Designing an antibody against a bacterial DUF2442 domain-containing protein

The target is a DUF2442 domain-containing protein from bacteria, possibly just one domain of it: MIISPKKVWFDEDSMWVGLNDARVIGVPLAWFPRLLNATVAERERFELSAFGIHWEHLDEDISVEGLLAGQGDLTRTPIKVA

The starting binder is an antibody Fv: VH: QVQLQQSGAELVRPGTSVKISCKASGYTFTNKAIGWVKQRPGHGLEWIGDIDPLNGRINYNEKFKGKATLTADTSSSTAYMQLSSLTSEDSAVYFCATGRRRLRYWGQGTTLTVSS VL: DIQMTQSSSSFSVSLGDRTTITCKASEDISSYVAWFQQKPGNAPRLLISGASTLQTGVPSRFSGSGSGKDYTLSITSLQTEDVATYYCQQTARLPLTFGGGTKLEIK

Co-folded model of the target and the binder:
Amino acid sequence: MIISPKKVWFDEDSMWVGLNDARVIGVPLAWFPRLLNATVAERERFELSAFGIHWEHLDEDISVEGLLAGQGDLTRTPIKVA
Amino acid sequence: QVQLQQSGAELVRPGTSVKISCKASGYTFTNKAIGWVKQRPGHGLEWIGDIDPLNGRINYNEKFKGKATLTADTSSSTAYMQLSSLTSEDSAVYFCATGRRRLRYWGQGTTLTVSS
Amino acid sequence: DIQMTQSSSSFSVSLGDRTTITCKASEDISSYVAWFQQKPGNAPRLLISGASTLQTGVPSRFSGSGSGKDYTLSITSLQTEDVATYYCQQTARLPLTFGGGTKLEIK
Repeated sequence: MIISPKKVWFDEDSMWVGLNDARVIGVPLAWFPRLLNATVAERERFELSAFGIHWEHLDEDISVEGLLAGQGDLTRTPIKVA
Repeated sequence: QVQLQQSGAELVRPGTSVKISCKASGYTFTNKAIGWVKQRPGHGLEWIGDIDPLNGRINYNEKFKGKATLTADTSSSTAYMQLSSLTSEDSAVYFCATGRRRLRYWGQGTTLTVSS
Repeated sequence: DIQMTQSSSSFSVSLGDRTTITCKASEDISSYVAWFQQKPGNAPRLLISGASTLQTGVPSRFSGSGSGKDYTLSITSLQTEDVATYYCQQTARLPLTFGGGTKLEIK
């Protein structure tokens, strides 16, 4: 079964994604600078696909598989345990 | 309609520099990054780097640090790539394209020939 | 850097047939895959992003699938205008990297 986004919503500092398997995941907006710096209206203009969430006008595409793996914006350096 | 128009072909000597332009129209220039891609026969497509015109942030492929310098001028909606210390290995077609995860719109390409 | 490997450099395919092009990443890229078509003398054209999302204006005979490290592009009724070189690209992490390309030819 492909795990797909069903619902997306935001609070002050987080994006929340409801999945088709009934899980809800929350991630910091800071992981996604183009979302963090967008207006509320711009942030809400997304489309859902089987694999992710897409903002055409912000040039942002987020994979649910990526969120489950703890991935953020492609420019983020992964956190290394010292 | 989104368009990226690149400057024309260049024939230059080794050791010199060249600056390729990429003029954007049909969208708000600061809404999308501009990426640069090199194409040579036998070496496929190589991502050089990108620049975000909104905040000026630049990401380089480490292979091209010191070779390529990316800039953008928001007043003219134009991105630039300067290639320095040219050698025959720099002879290629260079493309600009909008975006990062989705390179949606591409310039027509600029052929650079470095000849002794 | 993430290496993208396209196992076939070329295919000869009959008109109207189905064909698939495969691409393997050296590490998990979480469906962050794009597919491009390029004809001689032209820039690459984006066909698919996010492994399976068809771009506006791309015929529905193109589709993409896969997960993890393994991804495919499918063309289900090959037309003459589909003769081109096809590249996969990972967009999970910088530097962005492309596969070596797969050239489709008509038998």

The site includes acidic residues (E56, D59, E60, D61, E65, D73), the basic R34 and the hydrophobic F51, I62 and L74. Target residues carry no prefix, H: and L: mark the antibody's heavy and light chains, and numbering runs sequentially along each chain. All structures and binding effects here are computed, not measured, and may be mistaken.

What happens with R to Y at position H:102 and S to N at position L:31? Computed binding goes far down, so the starting design stays. In CDR-H3, H:R102 forms salt bridges with E56 and D61, while L:S31 in CDR-L1 hydrogen-bonds to E65. The variant cannot be placed reliably on the target. Losing the charge may matter, but the two replacements cannot be separated here.

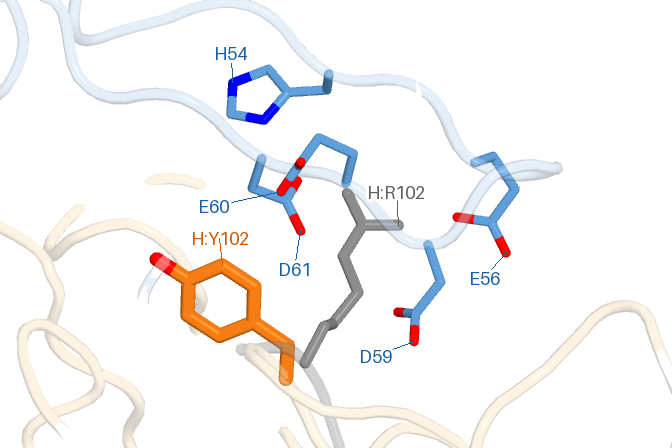
R to Y at position H:102, overlaid on the earlier pose near E56 and D61, with the old side chain gray, the new one orange and target residues blue. Here and below, any dashes link polar atoms that lie close in one sampled model; the discussion ignores those that don't recur across predictions.

How about S to L at position L:30 with L to Y at position L:94? Computed binding goes up, and both are carried forward. The leucine keeps the serine's backbone hydrogen bond to S63 and trades a hydrogen bond to Q71 for wider packing against E65, G66, A69 and Q71. In CDR-L3, the tyrosine still rests on L74 but leaves T75, and elsewhere H:R100 gains salt bridges with E60 and D73. Leucine plausibly suits the small helical residues it covers, though neither replacement can take sole credit.

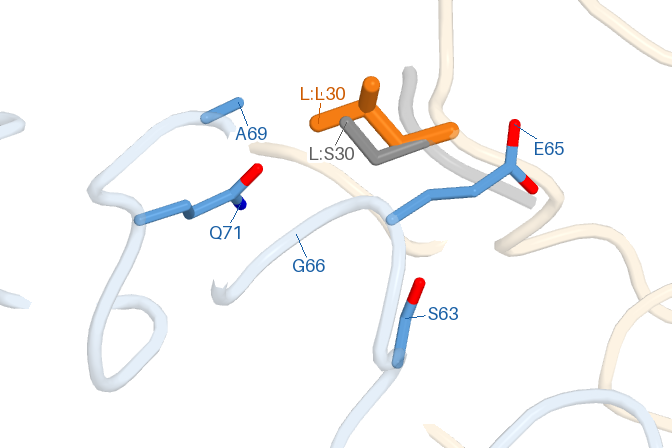
S to L at position L:30, with S63, E65, G66, A69 and Q71.

What does Y to D at position L:94 do? It sends computed binding sharply down and is discarded. The ring lay against L74, whereas aspartate makes no lasting contact, and the H:R100 bridge to E60 also goes. A short, charged side chain is probably a poor partner for a leucine.

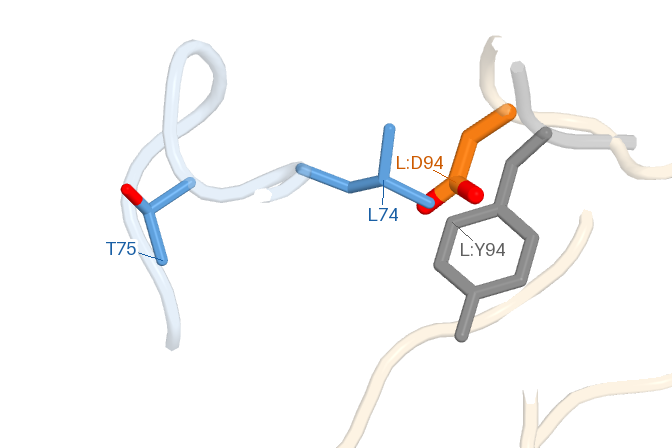
Y to D at position L:94, with L74 and T75.

And R to Y at position H:102 by itself? Computed binding goes down, so the arginine stays. Salt bridges with E56 and D61 and a hydrogen bond to H54 give way to simple packing on D61. H:R104 picks up a bridge to D61, but that apparently cannot make up for a neutral ring facing acidic residues.

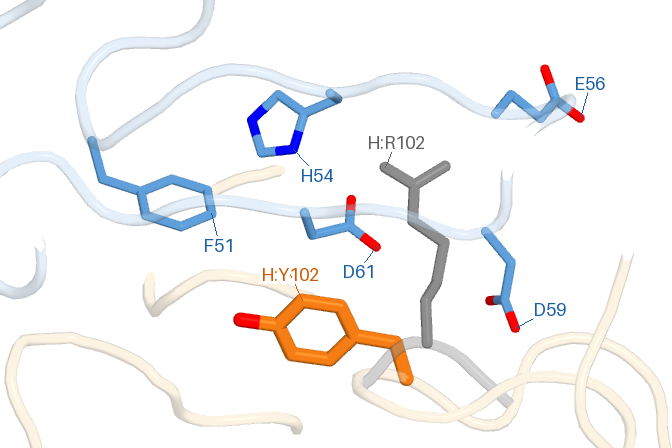
R to Y at position H:102, with H54, E56 and D61.

What comes of R to K at position H:104, also in CDR-H3? Up goes computed binding, making this the best design so far. The arginine only grazed E56, and the lysine has no persistent contact. H:R101 gains packing on D61 and L:Y32 on I62, so the benefit may be indirect; the contacts at this position do not explain it.

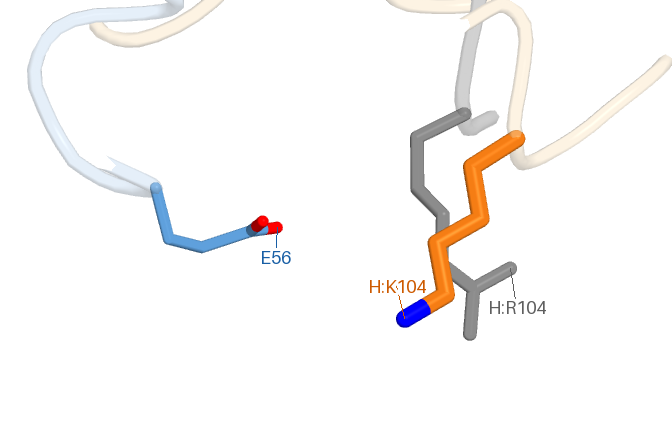
R to K at position H:104, with E56.

Suppose we combine R to N at position H:102 with Y to H at position L:32? Computed binding goes steeply down, and neither is kept. Besides the arginine's bridges, this removes a tyrosine that lies against F51, I62 and S63 and hydrogen-bonds to the S63 backbone. No dependable pose emerges, and either loss could be responsible.

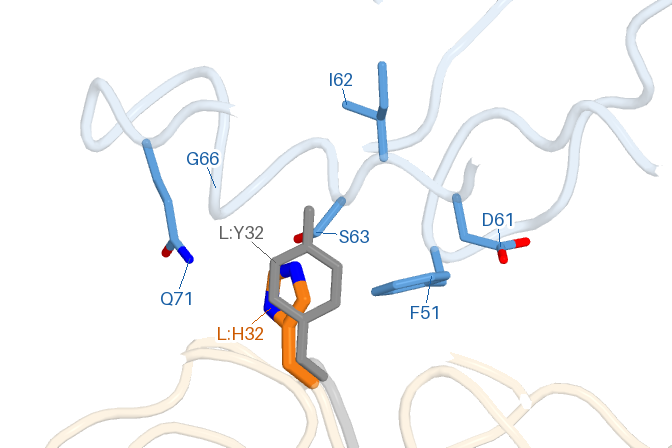
Y to H at position L:32, overlaid on the earlier pose near F51, I62 and S63.

Where does G to R at position L:50 lead? Computed binding goes a long way down, and glycine remains. This CDR-L2 residue only brushes F51, and with arginine the model finds no convincing arrangement. A long, charged side chain may not fit so close to the target's surface.

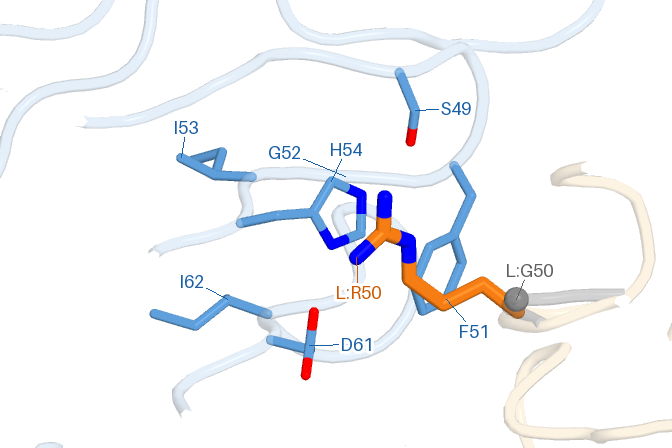
G to R at position L:50, overlaid on the earlier pose near S49, F51 and H54.

What about R to K at position H:100? Computed binding goes down heavily, so the replacement is dropped. Although close to the like-charged R34, the arginine bridges E60 and D73, hydrogen-bonds to the D59 backbone and leans on L74. Lysine just skims D59, L74 and T75. Charge alone seems insufficient: arginine's broad guanidinium group can engage several partners at once.

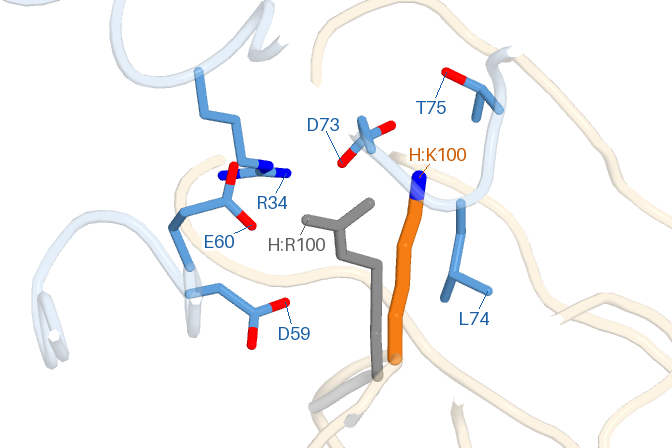
R to K at position H:100, with R34, D59, E60, D73 and L74.

What if R to K at position H:100 comes with Y to F at position L:32? Again computed binding goes far down, and the pair is set aside. The arginine's acidic network and the tyrosine's hydroxyl are both disturbed, and the complex has no trustworthy pose. Since the lysine is costly alone, this says little about phenylalanine.

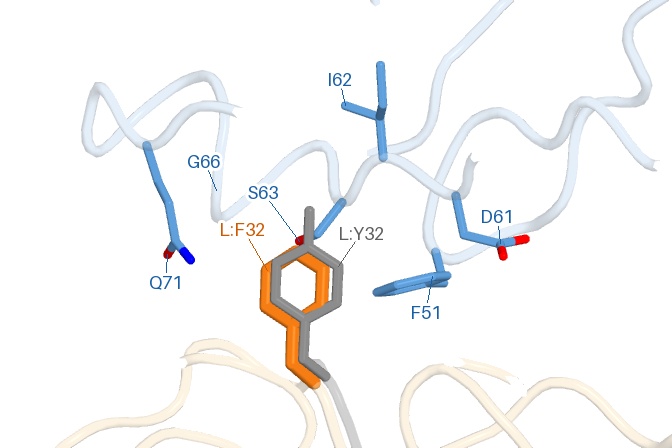
Y to F at position L:32, overlaid on the earlier pose near F51, I62 and S63.

So how does Y to F at position L:32 fare alone? Computed binding goes sharply down, leaving tyrosine in place. Phenylalanine keeps the ring but lacks the hydroxyl, and the variant cannot be positioned with confidence. The hydrogen bond to the S63 backbone therefore looks important, and it may depend on tyrosine's reach, which histidine also lacks.

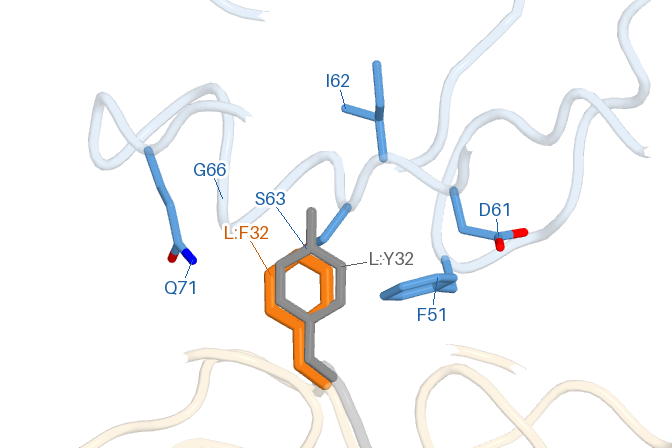
Y to F at position L:32, set on the earlier pose beside F51, I62 and S63.

What follows from K to Y at position H:32 plus L to K at position L:30? Computed binding goes a long way down, and both are rejected. In CDR-H1, H:K32 binds E56 through a salt bridge and a backbone hydrogen bond and touches D59, while L:L30 covers G66 and A69. With no reliable pose, we cannot tell whether the lost charge or the lost hydrophobic cover matters more.

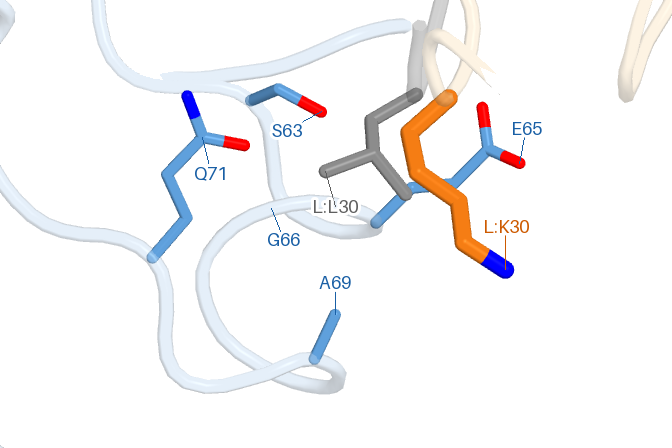
L to K at position L:30, overlaid on the earlier pose near E65, G66, A69 and Q71.

What is the effect of R to H at position H:102? Computed binding goes steeply down, and arginine is retained. Histidine touches and hydrogen-bonds to D61, but both salt bridges disappear. Shorter and mostly neutral, it probably cannot serve E56 and D61 together, a shortcoming that tyrosine and asparagine would share.

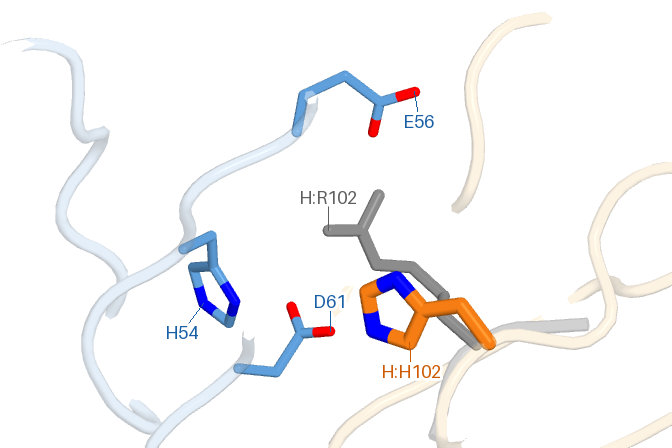
R to H at position H:102, with H54, E56 and D61.

How do N to R at position H:59 and G to V at position L:50 play out? Computed binding holds about level, and the best design so far stands. In CDR-H2, arginine settles against T75, which asparagine scarcely reached. Valine meets F51, H54 and S63, and nearby L:A51 and L:T53 gain contacts too. A compact side chain thus seems tolerable at L:50, but the added contacts bring no net gain, perhaps because the replacements offset each other.

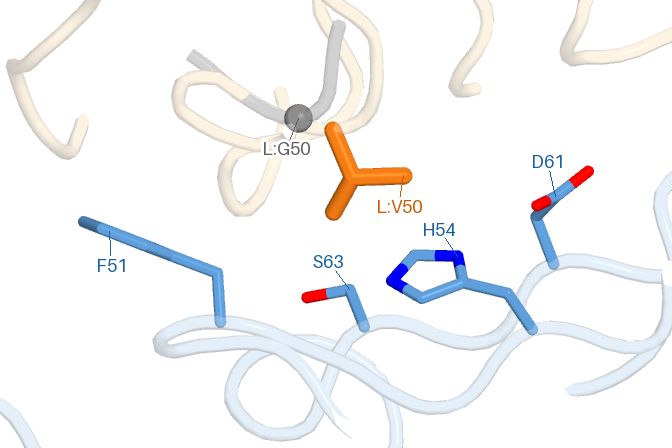
G to V at position L:50, with F51, H54 and S63.

What does R to Y at position H:100 bring? Computed binding goes far down, so it is not adopted. Tyrosine lies against R34 and L74, removing the like-charge pairing but giving up the bonds to D59, E60 and D73. As with lysine, losing that network is the likely cost.

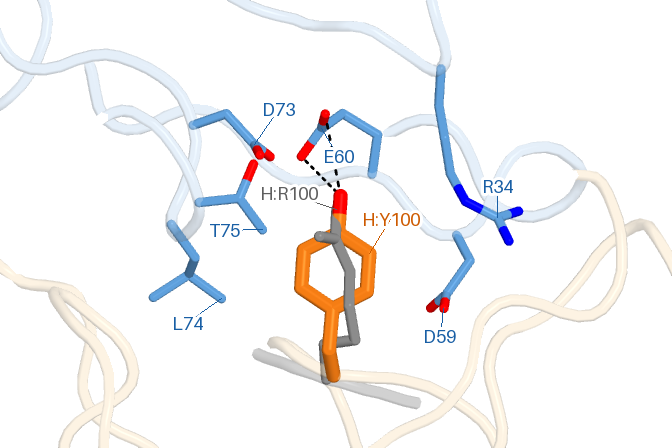
R to Y at position H:100, with R34, D59, E60, D73 and L74.

And S to T at position L:31? Computed binding goes up, and the replacement is kept. Threonine stays against F51 while the hydrogen bond moves from E65 to S63, and L:A51 now meets F51 as well. The added methyl group may help seat the loop beside that aromatic ring.

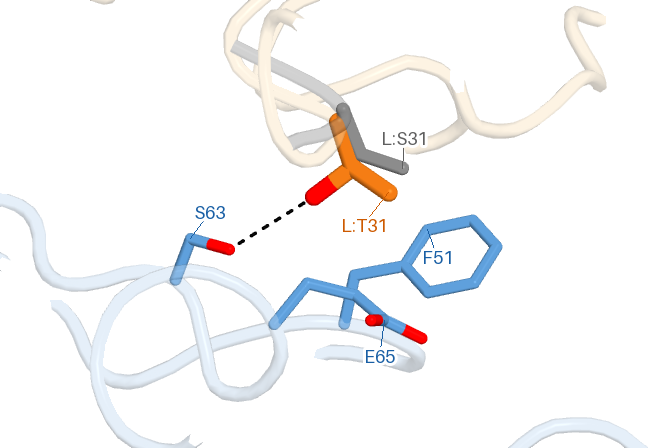
S to T at position L:31, with F51, S63 and E65.

The best design overall carries H:K104, L:L30, L:T31 and L:Y94, and its computed binding is far above that of the start, with a confidently predicted interface: VH: QVQLQQSGAELVRPGTSVKISCKASGYTFTNKAIGWVKQRPGHGLEWIGDIDPLNGRINYNEKFKGKATLTADTSSSTAYMQLSSLTSEDSAVYFCATGRRRLKYWGQGTTLTVSS VL: DIQMTQSSSSFSVSLGDRTTITCKASEDILTYVAWFQQKPGNAPRLLISGASTLQTGVPSRFSGSGSGKDYTLSITSLQTEDVATYYCQQTARYPLTFGGGTKLEIK

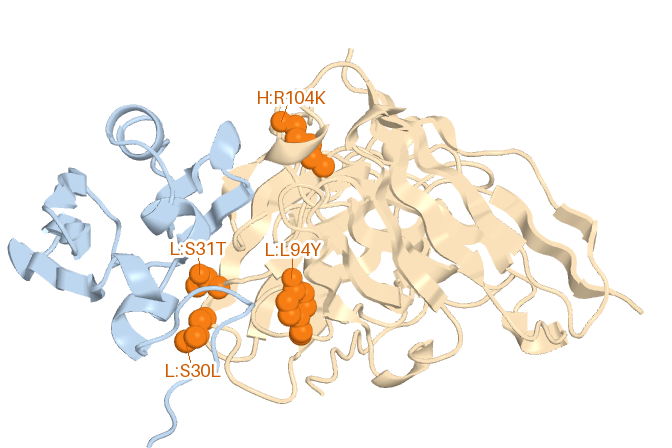
The final complex, with the target pale blue, the binder pale orange and side chains that differ from the start as orange spheres.

What, then, does this target want? On its acidic face, the predictions favor arginine at H:100 for E60, D73 and the D59 backbone, and at H:102 for E56 and D61. H:K32, H:R101 and the H:D52 bridge to R34 accompany them, though none is tested alone. Lysine is preferred at H:104, apparently indirectly.

In the light chain, the predictions favor tyrosine at L:32, bonded to the S63 backbone, and threonine at L:31 beside F51. Leucine at L:30 over G66 and A69 and tyrosine at L:94 against L74 are favored as a pair. They argue against replacing H:R100 (even with lysine) or H:R102, removing the L:Y32 hydroxyl, or placing aspartate at L:94 or arginine at L:50.